# Side-chain replacements in a nanobody against a CoA-binding domain-containing protein

The target is a CoA-binding domain-containing protein, or possibly one domain of it.

Target sequence: MYGDEAAVRKILTGLGDTWAIVGLSSNQRRAAYGVAEVLQRYGKRVVPVHPKAETVHGEQGYASLADIPFDVDVVDVFVNSDLAGAVADEAVSKGAKAVWFQLDVIDEAAYDRTRAAGLEMVMDRCPAIEIPRLG

Starting nanobody, numbered sequentially rather than by an antibody scheme: DVQLQASGGGSVQAGGSLRLSCVASQNLPPNAAVGWYRQVPGSQRERVALIILGGAEYAGSVEGRFTISRDNAKNSIYLQMNNLKPEDSAVYYCRAQSLGTYWGQGTQVTVSS

Backbone model:
């Protein structure tokens, strides 16, 4: 696991409520679909980001972070580790406050440079697991 | 702590089937992420299958041939492996992620041509 419990808590409760979910499509078999719903129930605004730009859970989707016409607080990444680092770089350029890499998404170099840019970051974590632990 | 015990590995000819089992020492909460991973000596461990929030995801190399399942009544996680190929030979590890991250000790799968 990367990122300590304080970072997890800060991202979930202290950095705002707008979460761009990269890899979120209407495919209900993918983890992103269910996790986005968990985030919505927790009070977050989820913003689907996927090349198909689909509406998911009632939220308009966008093809990229850059296409989102408003600020985002957290960029939550479901794409595989080979692609995730570029998404983290896009999150920095978008002005996000944090980057969250989901389970099995790990890129240590991206972690180091994202944190060097001043963002909070965790890897190999999931809000569906962490939220009940805040209790 | 949760302890995971993996079993069910063995040797099988290509085209055969095996069912791996992983038993947790105590109940895993419904929101736990559970999965199977495999490792060939000299390579990094790779994810084979994952259940989170009731959905199942698979590595492309095993999709359509492997099925992950979970039986909460038995505190068990399974991997049904059909149409096995020599490249599926590896040590298979189960993982559960909930209050912490827990790994099984591994079970060897060997597929001969």
């Amino acid at each position: 696991m990367y990122g300590d419990e304080a970072a997890v808590r800060k991202i979930l409760t202290g950095l705002g409520d707008t979460w761009a979910i990269v890899g979120l499509s209407s495919n209900q078999r993918r983890a992103a679909y269910g996790v986005a719903e968990v985030l919505q129930r927790y009070g977050k605004r989820v913003v689907p980001v996927h090349p198909k730009a689909e509406t998911v859970h009632g939220e308009q989707g966008y093809a990229s972070l850059a296409d989102i016409p408003f600020d985002v607080d957290v960029v939550d990444v479901f794409v595989n580790s080979d692609l995730a680092g570029a998404v983290a770089d896009e999150a920095v350029s978008k002005g996000a406050k944090a980057v969250w890499f989901q389970l099995d998404v790990i890129d240590e170099a991206a972690y180091d440079r994202t944190r060097a840019a001043g963002l909070e970051m965790v890897m190999d974590r999931c809000p569906a697991i962490e939220i009940p632990r805040l209790g | 702590d949760v302890q995971l015990q993996a079993s069910g590995g063995g040797s099988v000819q290509a085209g055969g089937s095996l069912r791996l089992s992983c038993v947790a020492s105590q109940n895993l909460p419904p929101n736990a992420a559970v999965g199977w991973y495999r490792q060939v000596p000299g390579s990094q461990r790779e994810r084979v299958a994952l259940i989170i929030l009731g959905g199942a995801e698979y590595a492309g190399s095993v999709e359509g041939r492997f099925t992950i399942s979970r039986d909460n009544a038995k505190n068990s996680i399974y991997l049904q492996m059909n149409n096995l190929k020599p490249e599926d030979s590896a040590v298979y590890y189960c993982r559960a992620q909930s209050l912490g991250t827990y790994w099984g000790q591994g079970t060897q799968v060997t597929v001969s041509s």

All structures and binding effects described here are computed predictions, not measurements.

## Round 1: G55->A

The replacement G55->A, in the binder's CDR2, is predicted to be harmless, leaving the design about level. Glycine has no stable contact with the target, and the added methyl group only grazes target Q28, R29, R30 and A31. The starting design remains the current lead.

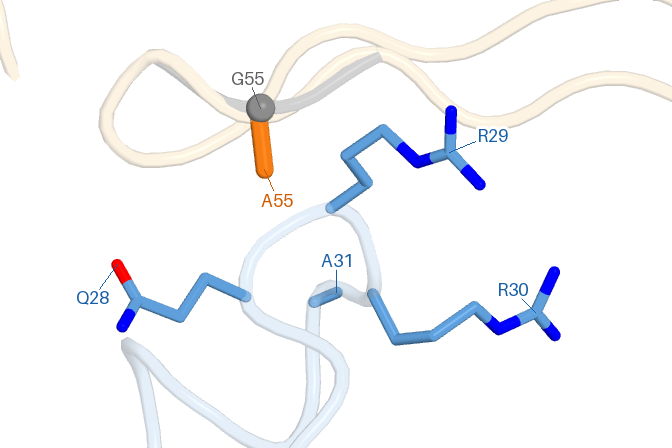
G55->A beside target Q28, R29, R30 and A31, with the old side chain in gray, the new one in orange and target residues in blue. Throughout, dashed lines are the polar contacts of just the one model drawn; the text counts only contacts that most of the models share.

## Round 2: E57->L

E57->L, also in CDR2, is predicted to be severely harmful and is dropped. The glutamate rests against target R30 and hydrogen-bonds to the backbone of target A31. Leucine has neither the charge nor the hydrogen-bond acceptors that suit such a site. This may explain the decline, but the variant cannot be placed reliably on the target, so its contacts are unknown.

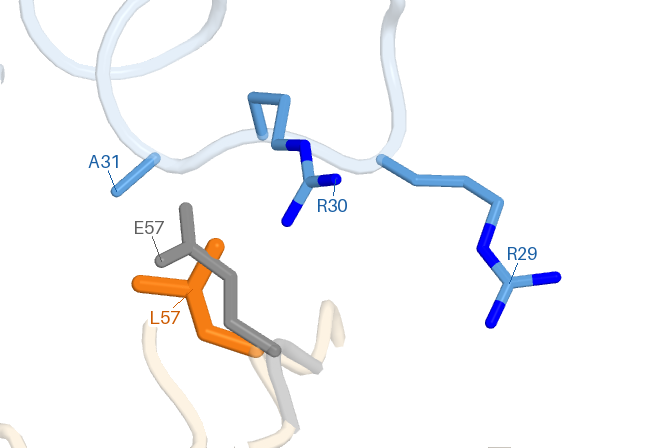
E57->L near target R29, R30 and A31, with the variant superimposed on the current lead's pose.

## Round 3: R95->Y

In CDR3, R95->Y is predicted to be harmful. Arginine forms salt bridges with target D104 and D124, whereas the uncharged tyrosine finds no lasting partner. Binder Q97 also loses its hydrogen bond to the backbone of target D124, although backbone hydrogen bonds appear elsewhere. A bulky, neutral ring seems a poor match for this acidic patch, and the current lead stands.

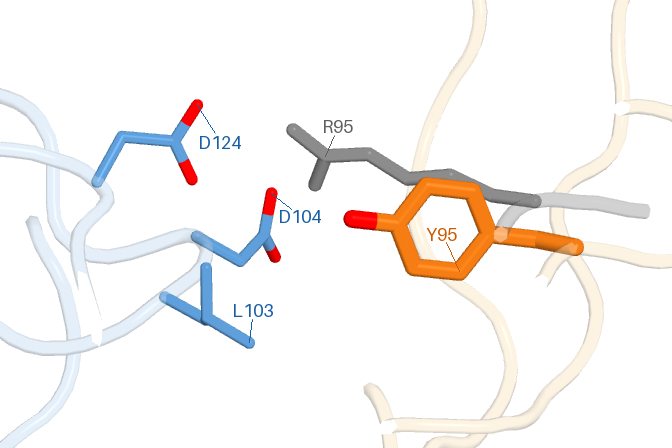
R95->Y with target L103, D104 and D124.

## Round 4: G55->I/R95->S/L99->H

Together, G55->I/R95->S/L99->H are predicted to be harmless, with no clear gain, and are not kept. In CDR2, I55 lies against target R29 and R30, where glycine had no steady hold. In CDR3, S95 gives up the salt bridges, and H99 only brushes target R133, against which leucine packed. Changes at binder positions 55 or 99 may offset the lost charge pairing, but their effects cannot be separated.

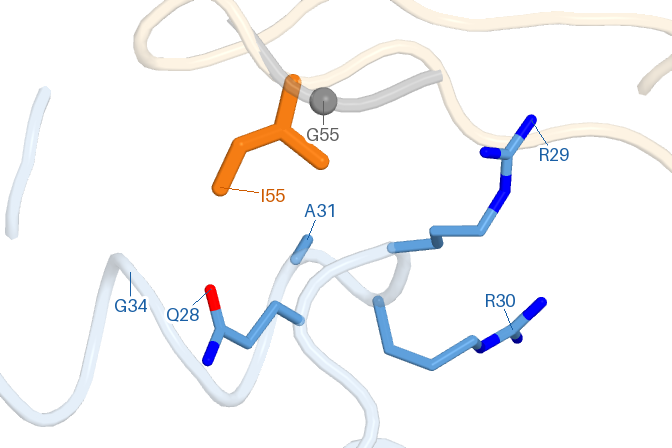
G55->I with target Q28, R29, R30, A31 and G34.

## Round 5: N31->I/L53->P/Y58->N

The set N31->I/L53->P/Y58->N is predicted to be very harmful and is discarded. In CDR1, N31 hydrogen-bonds to the backbone of target A128, while I31 instead leans on target P132. In CDR2, L53 covers a nonpolar helical surface formed by target G34, V35, V38 and A128, of which proline retains only A128. Binder N58 skims target R30, where tyrosine had no stable contact. Both the lost hydrogen bond and the reduced packing are plausible costs.

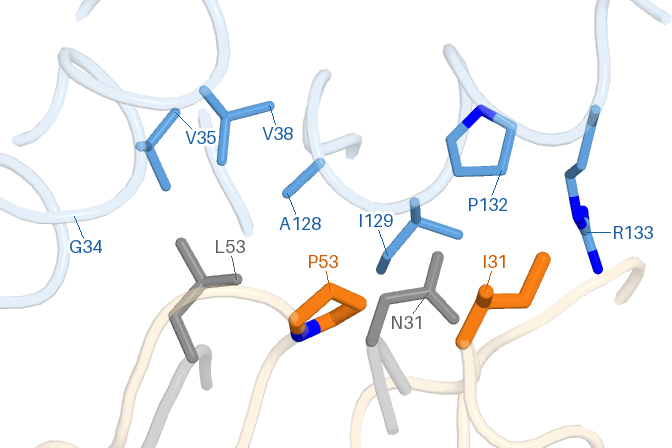
L53->P and N31->I with target G34, V35, V38, A128, I129, P132 and R133.

## Round 6: I52->M/A56->G/L99->E

I52->M/A56->G/L99->E is predicted to be harmful, so the current lead is unchanged. In CDR2, methionine keeps isoleucine's contact with target C126 but trades target A31 for L103, and position 56 still hardly reaches target R29. In CDR3, E99 replaces packing on target R133 with a backbone hydrogen bond. Binder Q97 loses its bond to target D124, but no single replacement can be blamed.

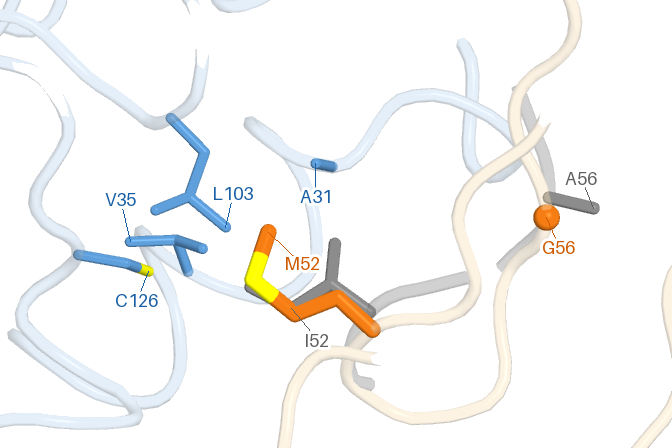
I52->M and A56->G with target A31, V35, L103 and C126.

## Round 7: Y58->F

Removing a CDR2 hydroxyl group with Y58->F is predicted to be harmless. Neither ring engages the target steadily. Nearby contacts shift in ways that may cancel: binder L50 and I52 gain packing, for example, while L53 and E57 lose some. With no clear advantage, the replacement is not carried forward.

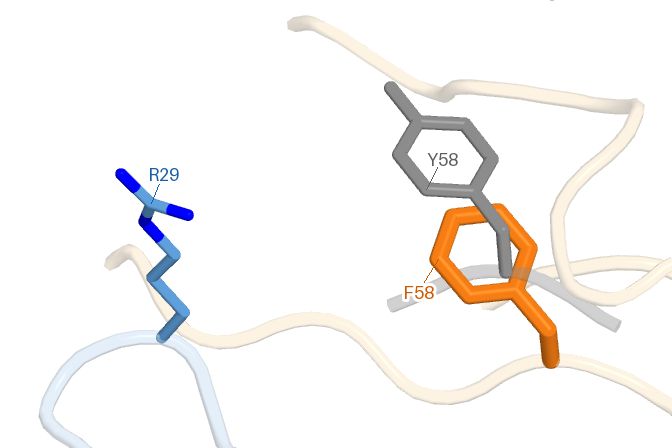
Y58->F near target R29.

## Round 8: R95->K

The conservative CDR3 replacement R95->K is predicted to be strongly helpful, and the variant becomes the current lead. Lysine makes the same salt bridges as arginine, with target D104 and D124. Elsewhere, binder Q97 gains packing on target L103, and binder E57 loses its hydrogen bond to target A31. Lysine's compact charged group may fit the aspartates better, although the contacts alone do not explain so large a gain.

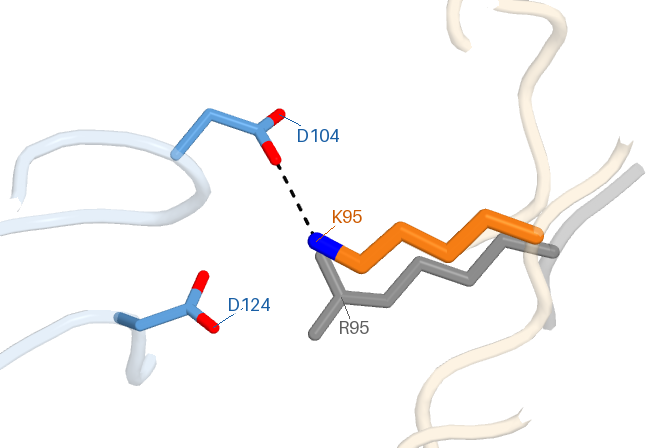
R95->K with target D104 and D124.

## Round 9: L53->P

Tried alone, L53->P is predicted to be harmful, and leucine stays. Proline again keeps target A128 but lets go of G34, V35 and V38, and neighboring binder I52 comes away from target C126. Its short ring probably cannot span the helical surface and may also constrain CDR2. This replacement therefore likely contributes to the decline in round 5.

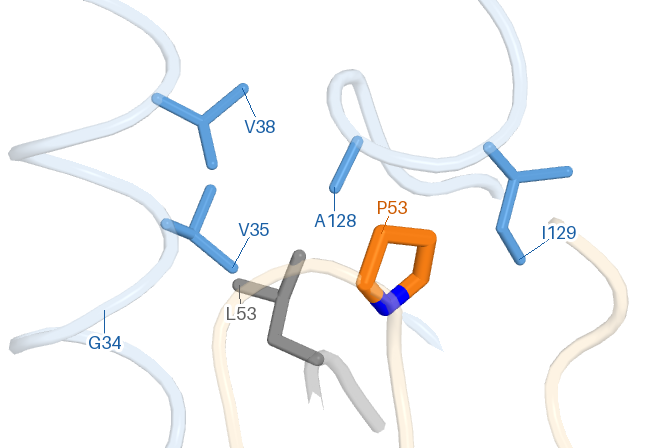
L53->P with target G34, V35, V38, A128 and I129.

## Round 10: G100->Y

G100->Y, in CDR3, is predicted to be highly harmful and is rejected. Glycine lightly touches target M1, whereas tyrosine makes no stable contact. Among other shifts, salt bridges disappear between binder K95 and target D124 and between binder E63 and target R29. The loop may depend on glycine's small size or backbone freedom to position its other residues.

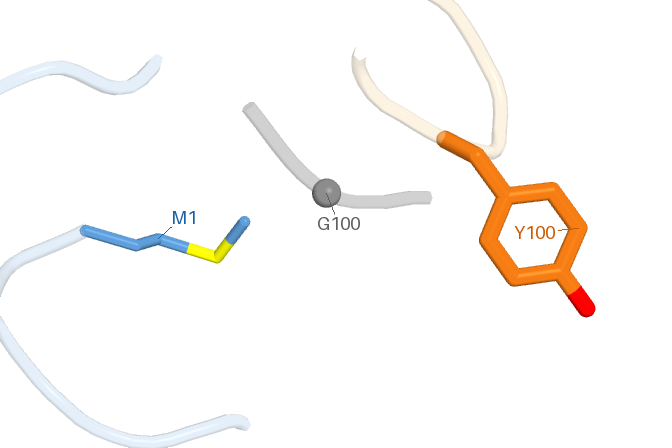
G100->Y near target M1.

## Round 11: L99->G

Next door, L99->G is predicted to be helpful and joins K95 in the current lead. Leucine packs against target R133, while glycine scarcely meets it, and no new contact accounts for the improvement. Added flexibility in CDR3 may be worth more than a nonpolar side chain beside a charged residue.

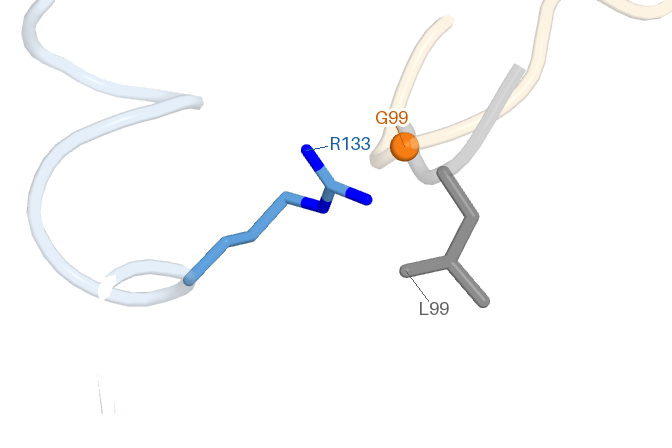
L99->G beside target R133.

## Round 12: A56->I

In CDR2, A56->I is predicted to be harmful, and the current lead keeps alanine. A glancing contact with target R29 becomes a hydrogen bond between the backbones, and binder L50, I52 and E57 gain packing. However, binder L53 leaves target G34 and V38, and binder Y58 loses a backbone hydrogen bond to target R30. The loop appears to settle differently, at a net cost.

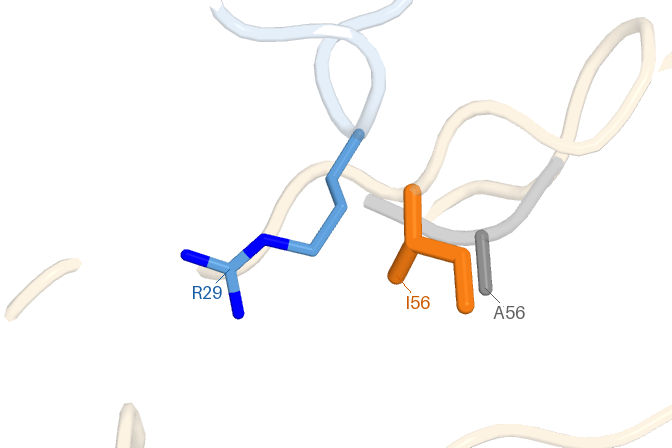
A56->I beside target R29.

## Round 13: A56->I/Q97->R/S98->T

The combination A56->I/Q97->R/S98->T is predicted to be helpful, and all three replacements enter the current lead. CDR2 contacts shift just as in round 12. In CDR3, R97 preserves glutamine's hydrogen bond to the backbone of target D124, adds a salt bridge with that aspartate and rests on target M1. Binder T98, like serine, only grazes target I129 and R133.

Since A56->I alone is unfavorable, the CDR3 pair evidently tips the balance. Arginine's charge pairing is the likeliest reason, though it is not tested separately.

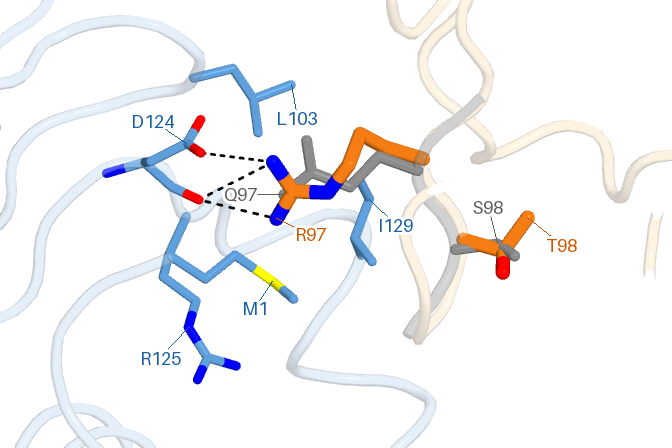
Q97->R and S98->T with target M1, L103, D124, R125 and I129.

## Round 14: L50->I

L50->I, in CDR2, is predicted to be harmless but brings no clear benefit, so leucine is retained. Either isomer packs against target L103. Binder I52 also picks up target L103 while losing C126 and I129. This nonpolar contact seems indifferent to where the side chain at position 50 branches.

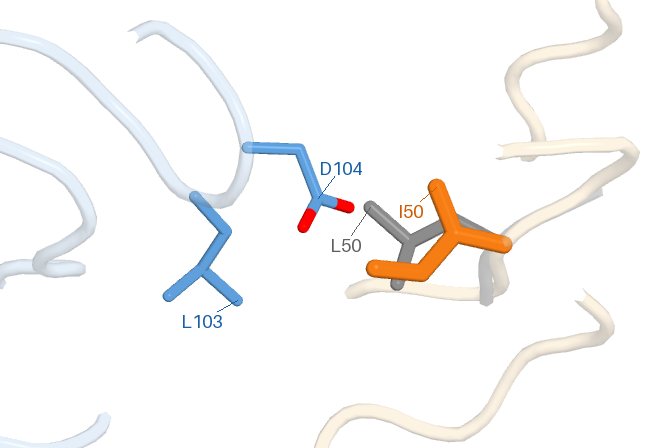
L50->I with target L103 and D104.

## Round 15: A33->G

Trimming CDR1 with A33->G is predicted to be harmless. Alanine and glycine both make only faint contact with target L103 and I129, which suggests that the methyl group contributes little. The variant fares about as well as the current lead and does not replace it.

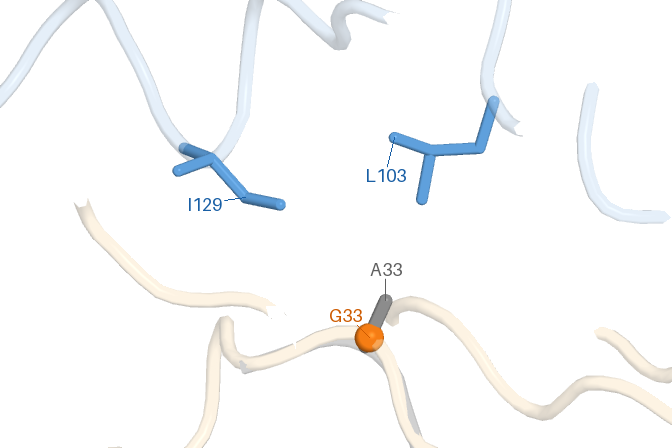
A33->G with target L103 and I129.

## Round 16: I52->L

The CDR2 replacement I52->L is predicted to be harmless. Leucine keeps target A31 and C126 and exchanges I129 for V35. Binder L53 regains target G34, while binder L50 loses target L103. These nonpolar trades appear roughly even, and the current lead is unchanged.

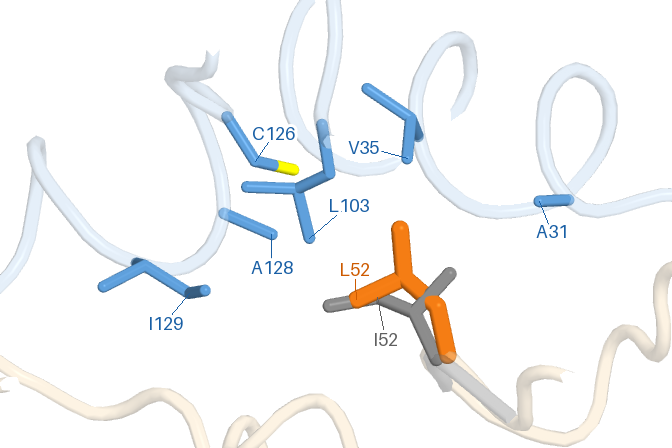
I52->L with target A31, V35, L103, C126, A128 and I129.

## Round 17: N31->F/I52->L/R97->M

N31->F/I52->L/R97->M is predicted to be severely harmful and is not adopted. Binder F31 lies against target I129 and P132 but lacks asparagine's hydrogen bond to target A128. Binder M97 touches target L103, giving up arginine's packing on target M1 and its hydrogen bond and salt bridge with target D124. Binder L52 sits as it does when tolerated alone, so the cost probably comes from the polar interactions lost at position 31, position 97 or both.

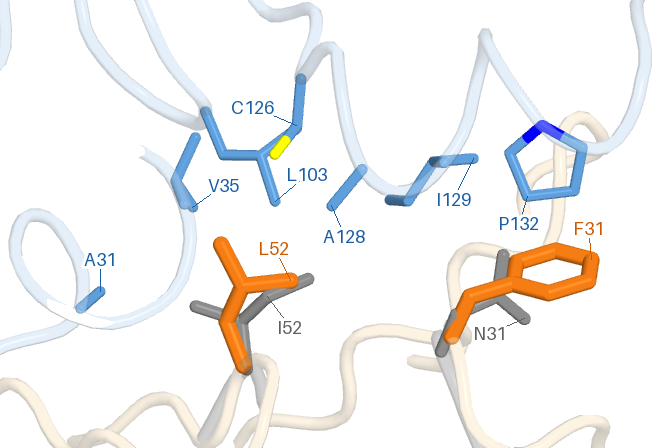
I52->L and N31->F with target A31, V35, L103, C126, A128, I129 and P132.

## The final design and what the target favors

The best design is that of round 13, which carries A56->I/R95->K/Q97->R/S98->T/L99->G. It is predicted to be far better than the starting nanobody, and its interface is modelled with confidence.

Final sequence: DVQLQASGGGSVQAGGSLRLSCVASQNLPPNAAVGWYRQVPGSQRERVALIILGGIEYAGSVEGRFTISRDNAKNSIYLQMNNLKPEDSAVYYCKARTGGTYWGQGTQVTVSS

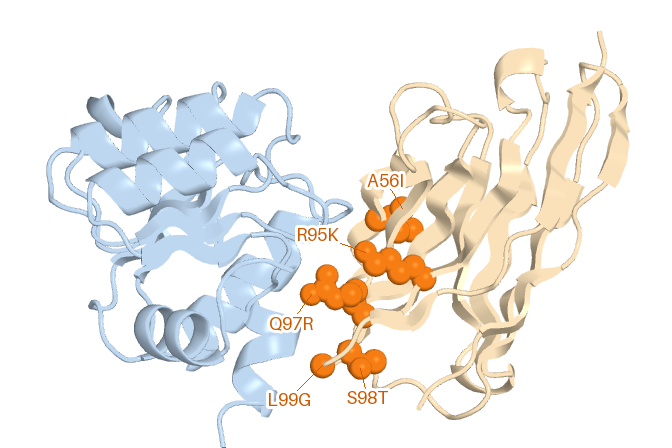
The final complex, with the target in pale blue, the binder in pale orange and side chains that differ from the start as orange spheres.

The predictions favor positive charge facing the target's acidic loop residues. In the final model, binder K95 pairs with target D104 and binder R97 with target D124, and lysine is clearly preferred to arginine at position 95. The binder's framework residues Y37 and R47 also engage target D104, though neither is varied.

For the target's nonpolar surface, the predictions favor aliphatic side chains in CDR2. Leucine or isoleucine serves at position 50, against target L103, and at position 52, against target A31 and C126. Leucine suits position 53, against target V35 and A128. Around this patch, polar residues appear valuable: binder E57 pairs with target R30 and bonds to the backbone of target A31, while binder N31 bonds to the backbone of target A128. Glycine is favored at CDR3 positions 99 and 100.

In the binder, the predictions argue against proline at 53, leucine at 57, tyrosine at 95 or 100, and isoleucine at 56 without the accompanying replacements at 97 and 98. Nonpolar residues at 31 and 97 also look unfavorable, although that evidence comes only from combined replacements.